A phenylalanine on a β-strand, amid valines and a leucine, was the most distinctive residue of this site on the VapC45 PIN-like domain-containing protein of Microcystis aeruginosa. All structures and binding effects here were computed and would need testing by experiment.

Target sequence: MTYQYTYFIDRTLGKSIGEALQEIGVKIEFHHAHFAPDAPDTEWLPIVSQRGWIVLTKDVNIGRNILEVQQIARYQAQVFVLVSGNLPRQTMINIFVETIDKIERITQDN

Starting minibinder, 94 residues: QKIKLSKKYALRPIDPGDVEGVEKRYELYELDEDEDEDEDEDDDKFLGYVILGKNGKLQNFVVFLYLDEDEDISVGEFKKIYDEYLKKLLDKIQ

The predicted pose of the binder on its target:
Amino acid sequence: MTYQYTYFIDRTLGKSIGEALQEIGVKIEFHHAHFAPDAPDTEWLPIVSQRGWIVLTKDVNIGRNILEVQQIARYQAQVFVLVSGNLPRQTMINIFVETIDKIERITQDN
Amino acid sequence: QKIKLSKKYALRPIDPGDVEGVEKRYELYELDEDEDEDEDEDDDKFLGYVILGKNGKLQNFVVFLYLDEDEDISVGEFKKIYDEYLKKLLDKIQ
Repeated sequence: MTYQYTYFIDRTLGKSIGEALQEIGVKIEFHHAHFAPDAPDTEWLPIVSQRGWIVLTKDVNIGRNILEVQQIARYQAQVFVLVSGNLPRQTMINIFVETIDKIERITQDN
Repeated sequence: QKIKLSKKYALRPIDPGDVEGVEKRYELYELDEDEDEDEDEDDDKFLGYVILGKNGKLQNFVVFLYLDEDEDISVGEFKKIYDEYLKKLLDKIQ
């Protein structure tokens, strides 16, 4: 599978999921490699969006704050909020490895 | 108060705020497949946000993917819902 898009892994999603996706050939960028640990969403959202990176996050509150809405609208952010229960880490990794192909196809069909 | 797009999907208008480039904001919901039409709106499944700019142009949307379910809405389905129903509904409101 040749992946065309780059996915940005925010701090809520965790490093191990991003590393598993890299192992199967997915282009991954990590929050910690580009931003200070305390960088607010209003700082990194415009930057990653202008780079064309697709945001993967578990933060269900993203897009509720008016300042975040401004950044999503202004910079045309592409955000997938991943909703799950409390799952073991390895189960989450397996789900993401299976789900990323679906996300890639969805993004391509646009 | 939701605006039905079809039997399956509805929008709830929310305050767009004073945000540059944002004219309208909506919450997108999947309606319960139950044939009982008197079900409360609170039972509907939240699918994400739709953000419209000038002239009703789709500015972006936020997609919620439910990882413990087999049938999640996709970005492509979001755009199909937009193209097929939202444009027609916005024309009717105007």

That phenylalanine was the target's F80. The binder's fourth strand lay alongside it, pairing through backbone hydrogen bonds with target V79, V81 and V83. Every mutation below was in the binder, and each mutant was compared with the parent sequence, the best design up to that point.

## Mutant 1

The mutations were E20→S, Y66→W and L67→N. E20 had no stable contact, Y66 touched target V83, and loop residue L67 nestled among target L82, S84, I95, F96 and T99.

Together they seemed unfavorable to predicted binding. No reliable pose emerged; polar asparagine may have suited that largely greasy pocket poorly.

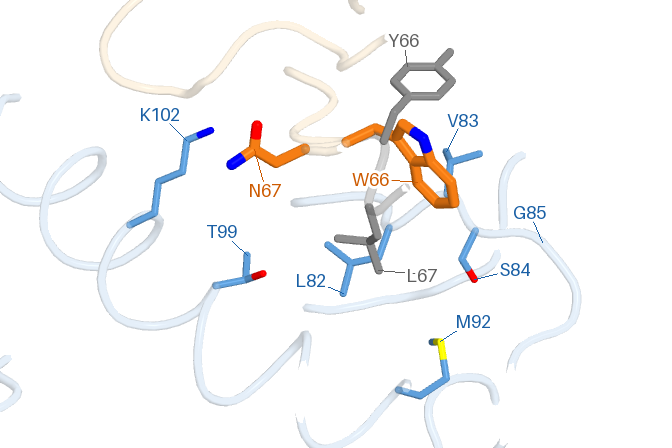
L67→N and Y66→W overlaid on the parent pose near target L82, V83 and T99, with old side chains gray, new ones orange and target residues blue. Each close-up shows one of several predicted models, with close polar atoms joined by dashes; some don't hold up in repeat predictions, and the text doesn't count them.

## Mutant 2

Y49→D, F64→M and S74→R came together. Y49, on the third strand, had rested against target G63 and R64, F64 against target V60, V81 and V83, and S74 against target I106.

These mutations left predicted affinity lower. The binder could not be placed with confidence, so the cause remained unclear.

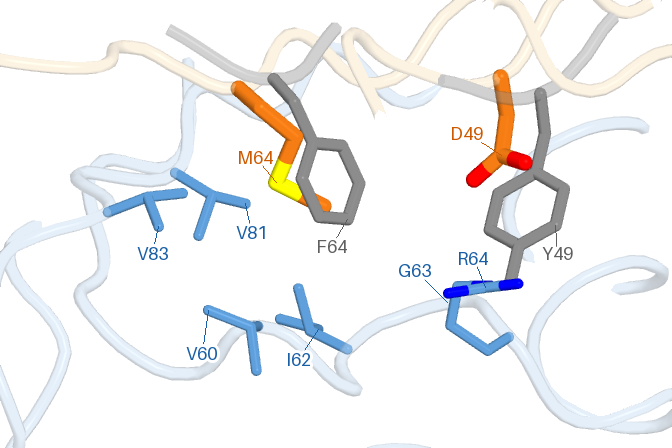
F64→M and Y49→D near target V60, R64 and V81.

## Mutant 3

This mutant carried V62→S, D72→E and K79→L. V62 had packed against target I72 and V79, while D72 and K79 only grazed target K102 and N110, respectively.

Its modelled binding was inferior to the parent's, with no dependable pose. Serine possibly gave up useful hydrophobic contact on the pairing strand.

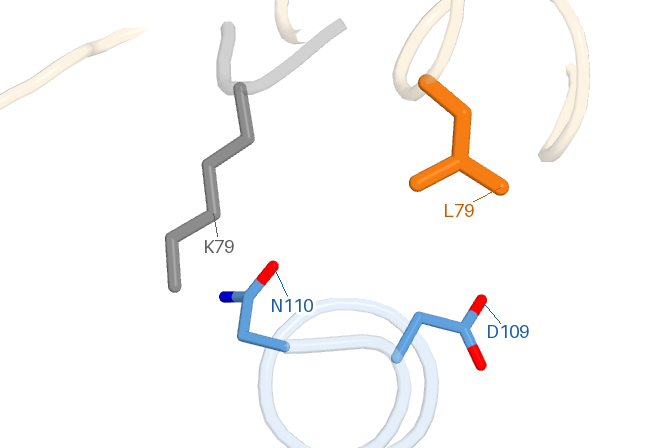
K79→L overlaid on the parent pose near target D109 and N110.

## Mutant 4

G17→L, Y66→K and L67→M altered a glycine that brushed target I66, the tyrosine on target V83 and the leucine beside target I95 and F96.

Binding was expected to fall. The pose was uncertain, and the loss could not be assigned to one mutation.

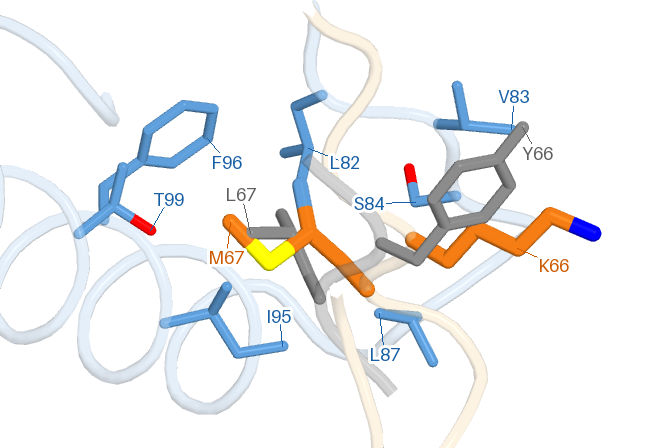
L67→M and Y66→K near target V83, I95 and F96.

## Mutant 5

Next came V19→L, L65→V and K79→L. V19 had touched target I66 and Q70, L65 had reached target F80, L82 and I103, and K79 had skimmed target N110.

The combination appeared to hurt predicted binding, and no trustworthy pose resulted. Valine may have been too short to replace L65.

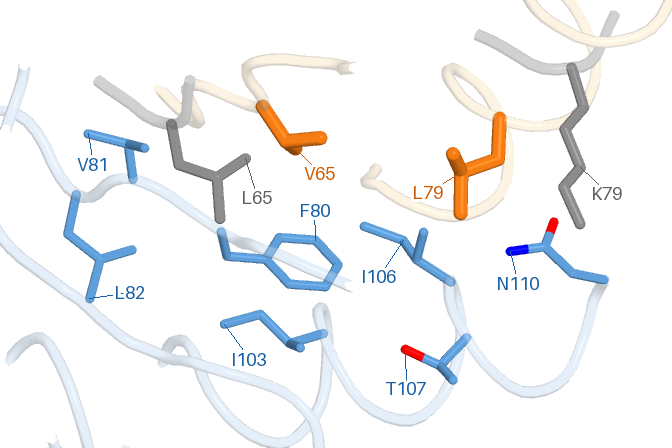
L65→V and K79→L overlaid on the parent pose near target F80, I103 and N110.

## Mutant 6

L65→I and L67→M changed the two leucines flanking target L82.

Predicted affinity stayed about where it was. Both kept their backbone bonds. I65 lost target I103, while M67 gained target M92 but lost F96 and T99. Similar hydrophobic bulk apparently sufficed, suggesting that methionine alone did not explain mutant 4.

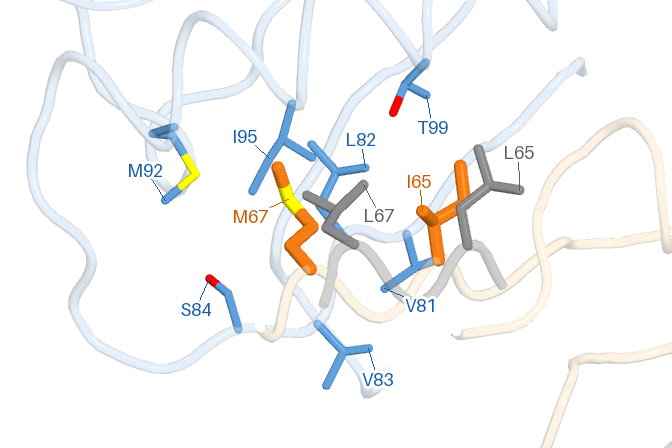
L67→M and L65→I near target L82, M92 and I95.

## Mutant 7

R25→A and F64→V shortened side chains that had touched target V69 and the target's V60, V81 and V83 cluster, respectively.

Modelled binding was much like the parent's. A25 made no lasting contact and V64 kept only target V81. The binder shifted, and its I51 replaced Q59 against target A73, perhaps compensating.

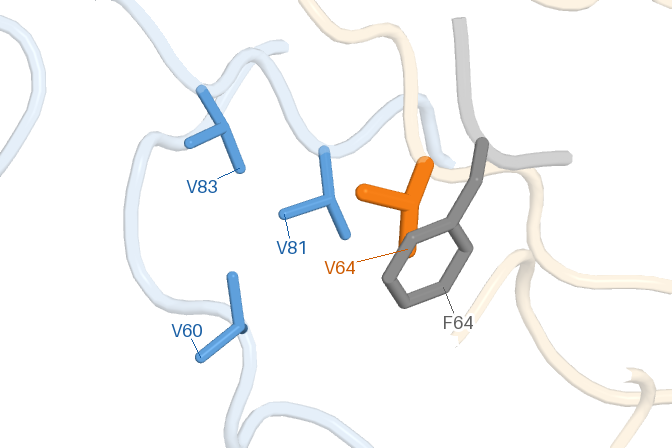
F64→V near target V60, V81 and V83.

## Mutant 8

F64→P, L65→K and K79→S replaced two central residues paired alongside target V81 to V83, plus the lysine near target N110.

Binding was expected to hold roughly steady. P64 lost contact, K65 met target V83 and S84, and S79 grazed target K102. The binder moved, its R25 bonding to the backbone of target R64, so the tolerance may have reflected a different fit.

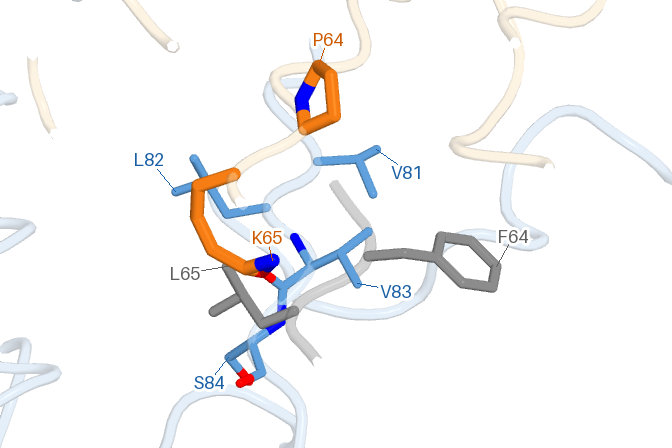
L65→K and F64→P near target V81 to S84, with the old binder overlaid on the new pose.

## Mutant 9

The mutations were Y49→R, Q59→L and V63→P. Y49 had lain against target G63 and R64, and Q59 had bonded to the backbone of target A73. V63 had touched target F80 and paired with V79 and V81.

The set seemed strongly favorable to predicted binding and became the parent sequence. R49 hydrogen-bonded to the backbone of target V60 and I62, despite the like charge of target R64 nearby. L59 still touched target A73. P63, lacking an amide hydrogen, lost the bond to target V79 but kept the F80 contact and V81 bond. Arginine donating to loop carbonyls plausibly helped, though no mutant isolated it.

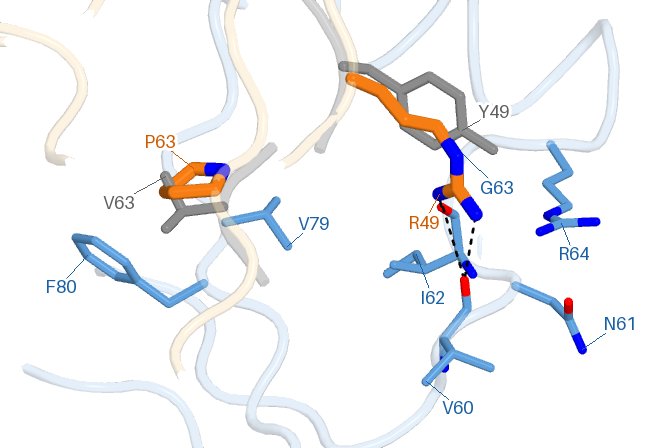
Y49→R and V63→P near target V60, I62, R64 and F80.

## Mutant 10

L65→T and Y66→F altered neighbors on the pairing strand. L65 now touched target F80, L82 and I106, and Y66 touched target V83.

Predicted affinity ended far lower, without a credible pose. Small, polar threonine probably covered this hydrophobic surface poorly.

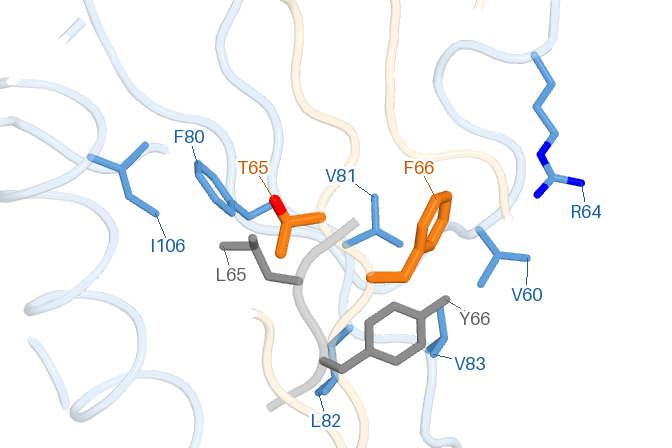
L65→T and Y66→F near target F80, L82, V83 and I106.

## Mutant 11

This mutant combined E20→D, D72→N and D91→K. Only D72, in a loop, had a steady contact, a salt bridge with target K102.

Its modelled binding was superior, making it the parent sequence. N72 merely brushed target K102 and I106, and the other two stayed clear of the target. The contacts did not explain the gain.

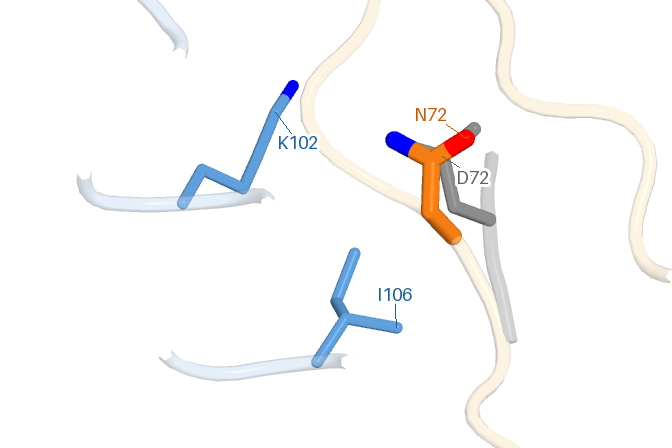
D72→N near target K102 and I106.

## Mutant 12

N60→M, Y66→V and D70→Q followed. N60 had bonded to the backbone of target I72 and A77, Y66 had touched target V83, and D70 had grazed target K102.

Binding was expected to fall sharply, and no reliable pose was found. Methionine cannot reproduce the hydrogen bonding of asparagine's amide, one possible cause.

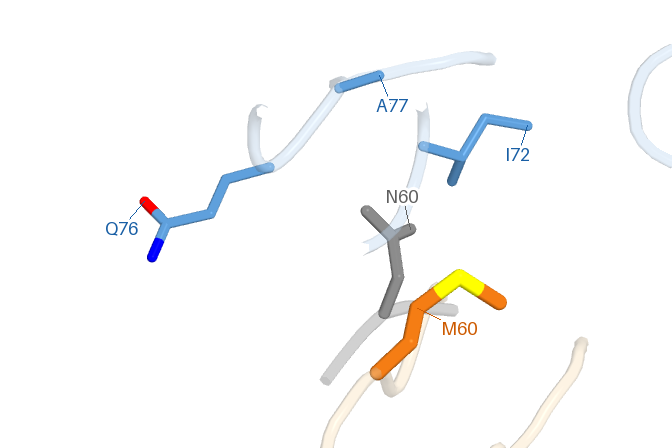
N60→M overlaid on the parent pose near target I72, Q76 and A77.

## Mutant 13

F64→W enlarged the ring on target V60, V81 and V83, while L65→A trimmed the side chain on target F80, L82 and I106.

The pair appeared highly unfavorable to predicted binding. W64 retained the old partners, whereas A65 kept only its backbone bonds. Lost packing at position 65 was the likelier cause, in line with the valine and threonine mutants.

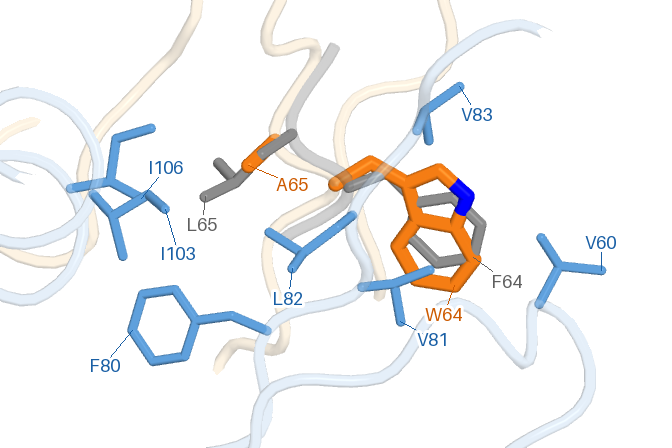
L65→A and F64→W near target V60, F80, L82 and I106.

## Mutant 14

The mutations were V62→I, Y66→F and V75→A. V62 had touched target I72 and V79, Y66 target V83, and helix residue V75 target N110.

They left predicted affinity lower. I62 and F66 kept their partners, but A75 only skimmed target I106, and binder F64 lost target V83. Thinner packing may have been responsible.

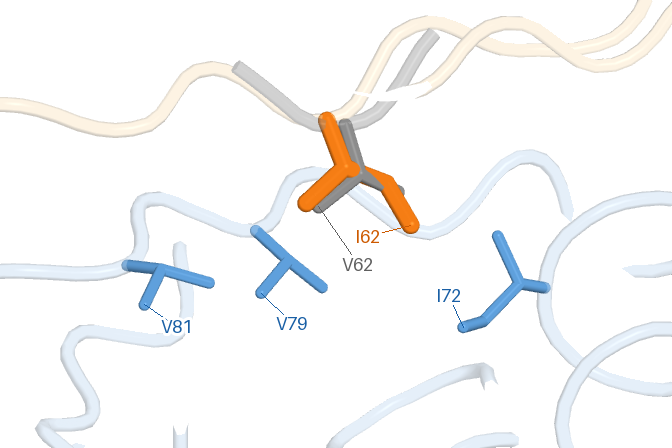
V62→I near target I72, V79 and V81.

## Mutant 15

L52→V changed a third-strand residue with no regular target contact. S74→D changed a loop residue that touched target I106 and bonded to target D109.

Modelled binding surpassed the parent's, and both mutations were carried forward. Neither new residue held a contact, but binder L65 exchanged target I106 for I103, and binder V75 took up I106. Any benefit was probably indirect.

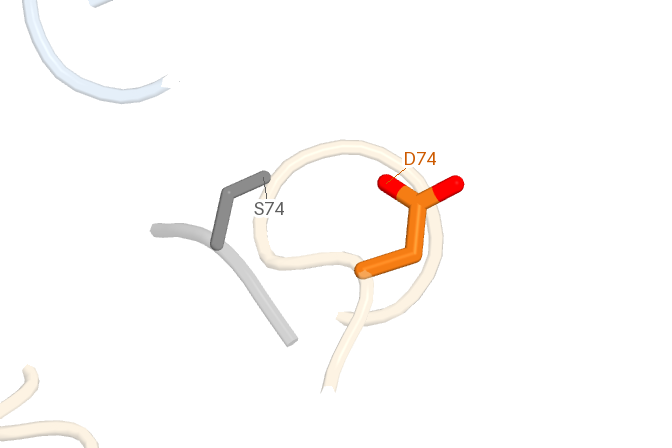
S74→D, with the old binder overlaid on the new pose and no target residue close enough to draw.

## Mutant 16

N60→I, V62→H and P63→E reworked the pairing strand. N60 had bonded to target I72 and A77, V62 had touched target V79, and P63 had rested on target F80.

Binding was expected to drop steeply. In a shifted pose, I60 packed against target I62, I72 and V79 without the old bonds, H62 moved to target V81 and V83, and E63 left target F80 for L82. Binder R49 lost its bond to target V60. The strand had apparently slipped into a poorer fit.

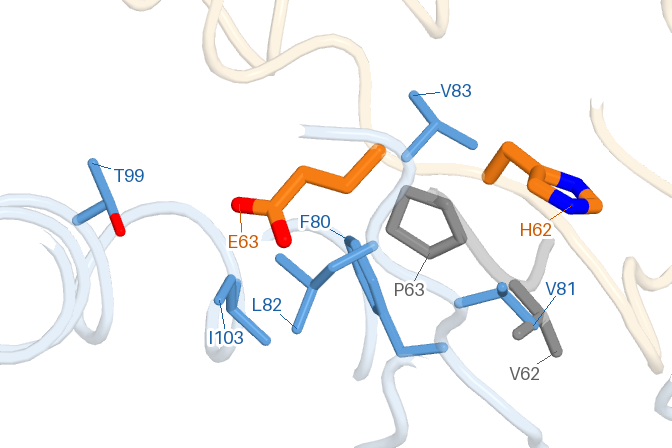
P63→E and V62→H near target F80 to V83, with the old binder overlaid on the new pose.

## Mutant 17

R49→E, F64→E and D70→S replaced the arginine bonded to target V60 and I62, the ring on the target's valine cluster, and an aspartate grazing target K102.

The set seemed very damaging to predicted binding, leaving no convincing pose. Glutamate cannot donate hydrogen bonds to carbonyls as arginine does, and burying its charge among valines would likely be costly.

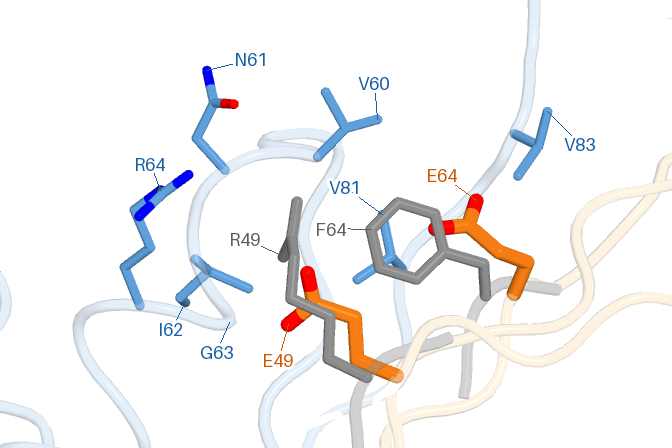
F64→E and R49→E near target V60, I62, R64 and V81.

## What the predictions favored

Mutant 15 was the best design, with a confidently modelled interface and far better predicted binding than the start. It carried E20→D, Y49→R, L52→V, Q59→L, V63→P, D72→N, S74→D and D91→K.

Final sequence: QKIKLSKKYALRPIDPGDVDGVEKRYELYELDEDEDEDEDEDDDKFLGRVIVGKNGKLLNFVPFLYLDEDENIDVGEFKKIYDEYLKKLLKKIQ

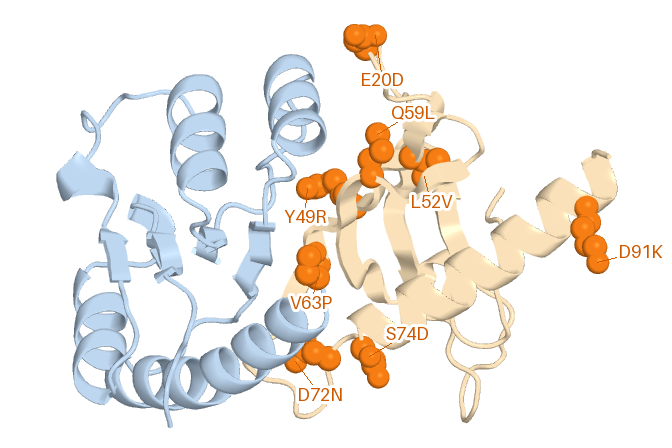
The final complex, with the target pale blue, the binder pale orange and side chains differing from the start as orange spheres.

The predictions favored a binder strand paired with target V81 and V83 and lined with hydrophobic side chains: valine at 62 against target V79, proline at 63 and leucine at 65 against target F80, and leucine at 67 by target I95 and F96. Isoleucine at 65 with methionine at 67 was tolerated early on. Phenylalanine at 64 covered the target's valines, though smaller residues were tolerated in shifted poses. At the edges, the predictions favored side chains able to bond to the target's backbone, namely arginine at binder position 49 and asparagine at 60.

On the binder, they argued against acidic residues at 49, hydrophobic replacements at 60, small side chains at 65, and any tested substitute for V62 or Y66. Because mutations always came in groups, each of these preferences remained an inference.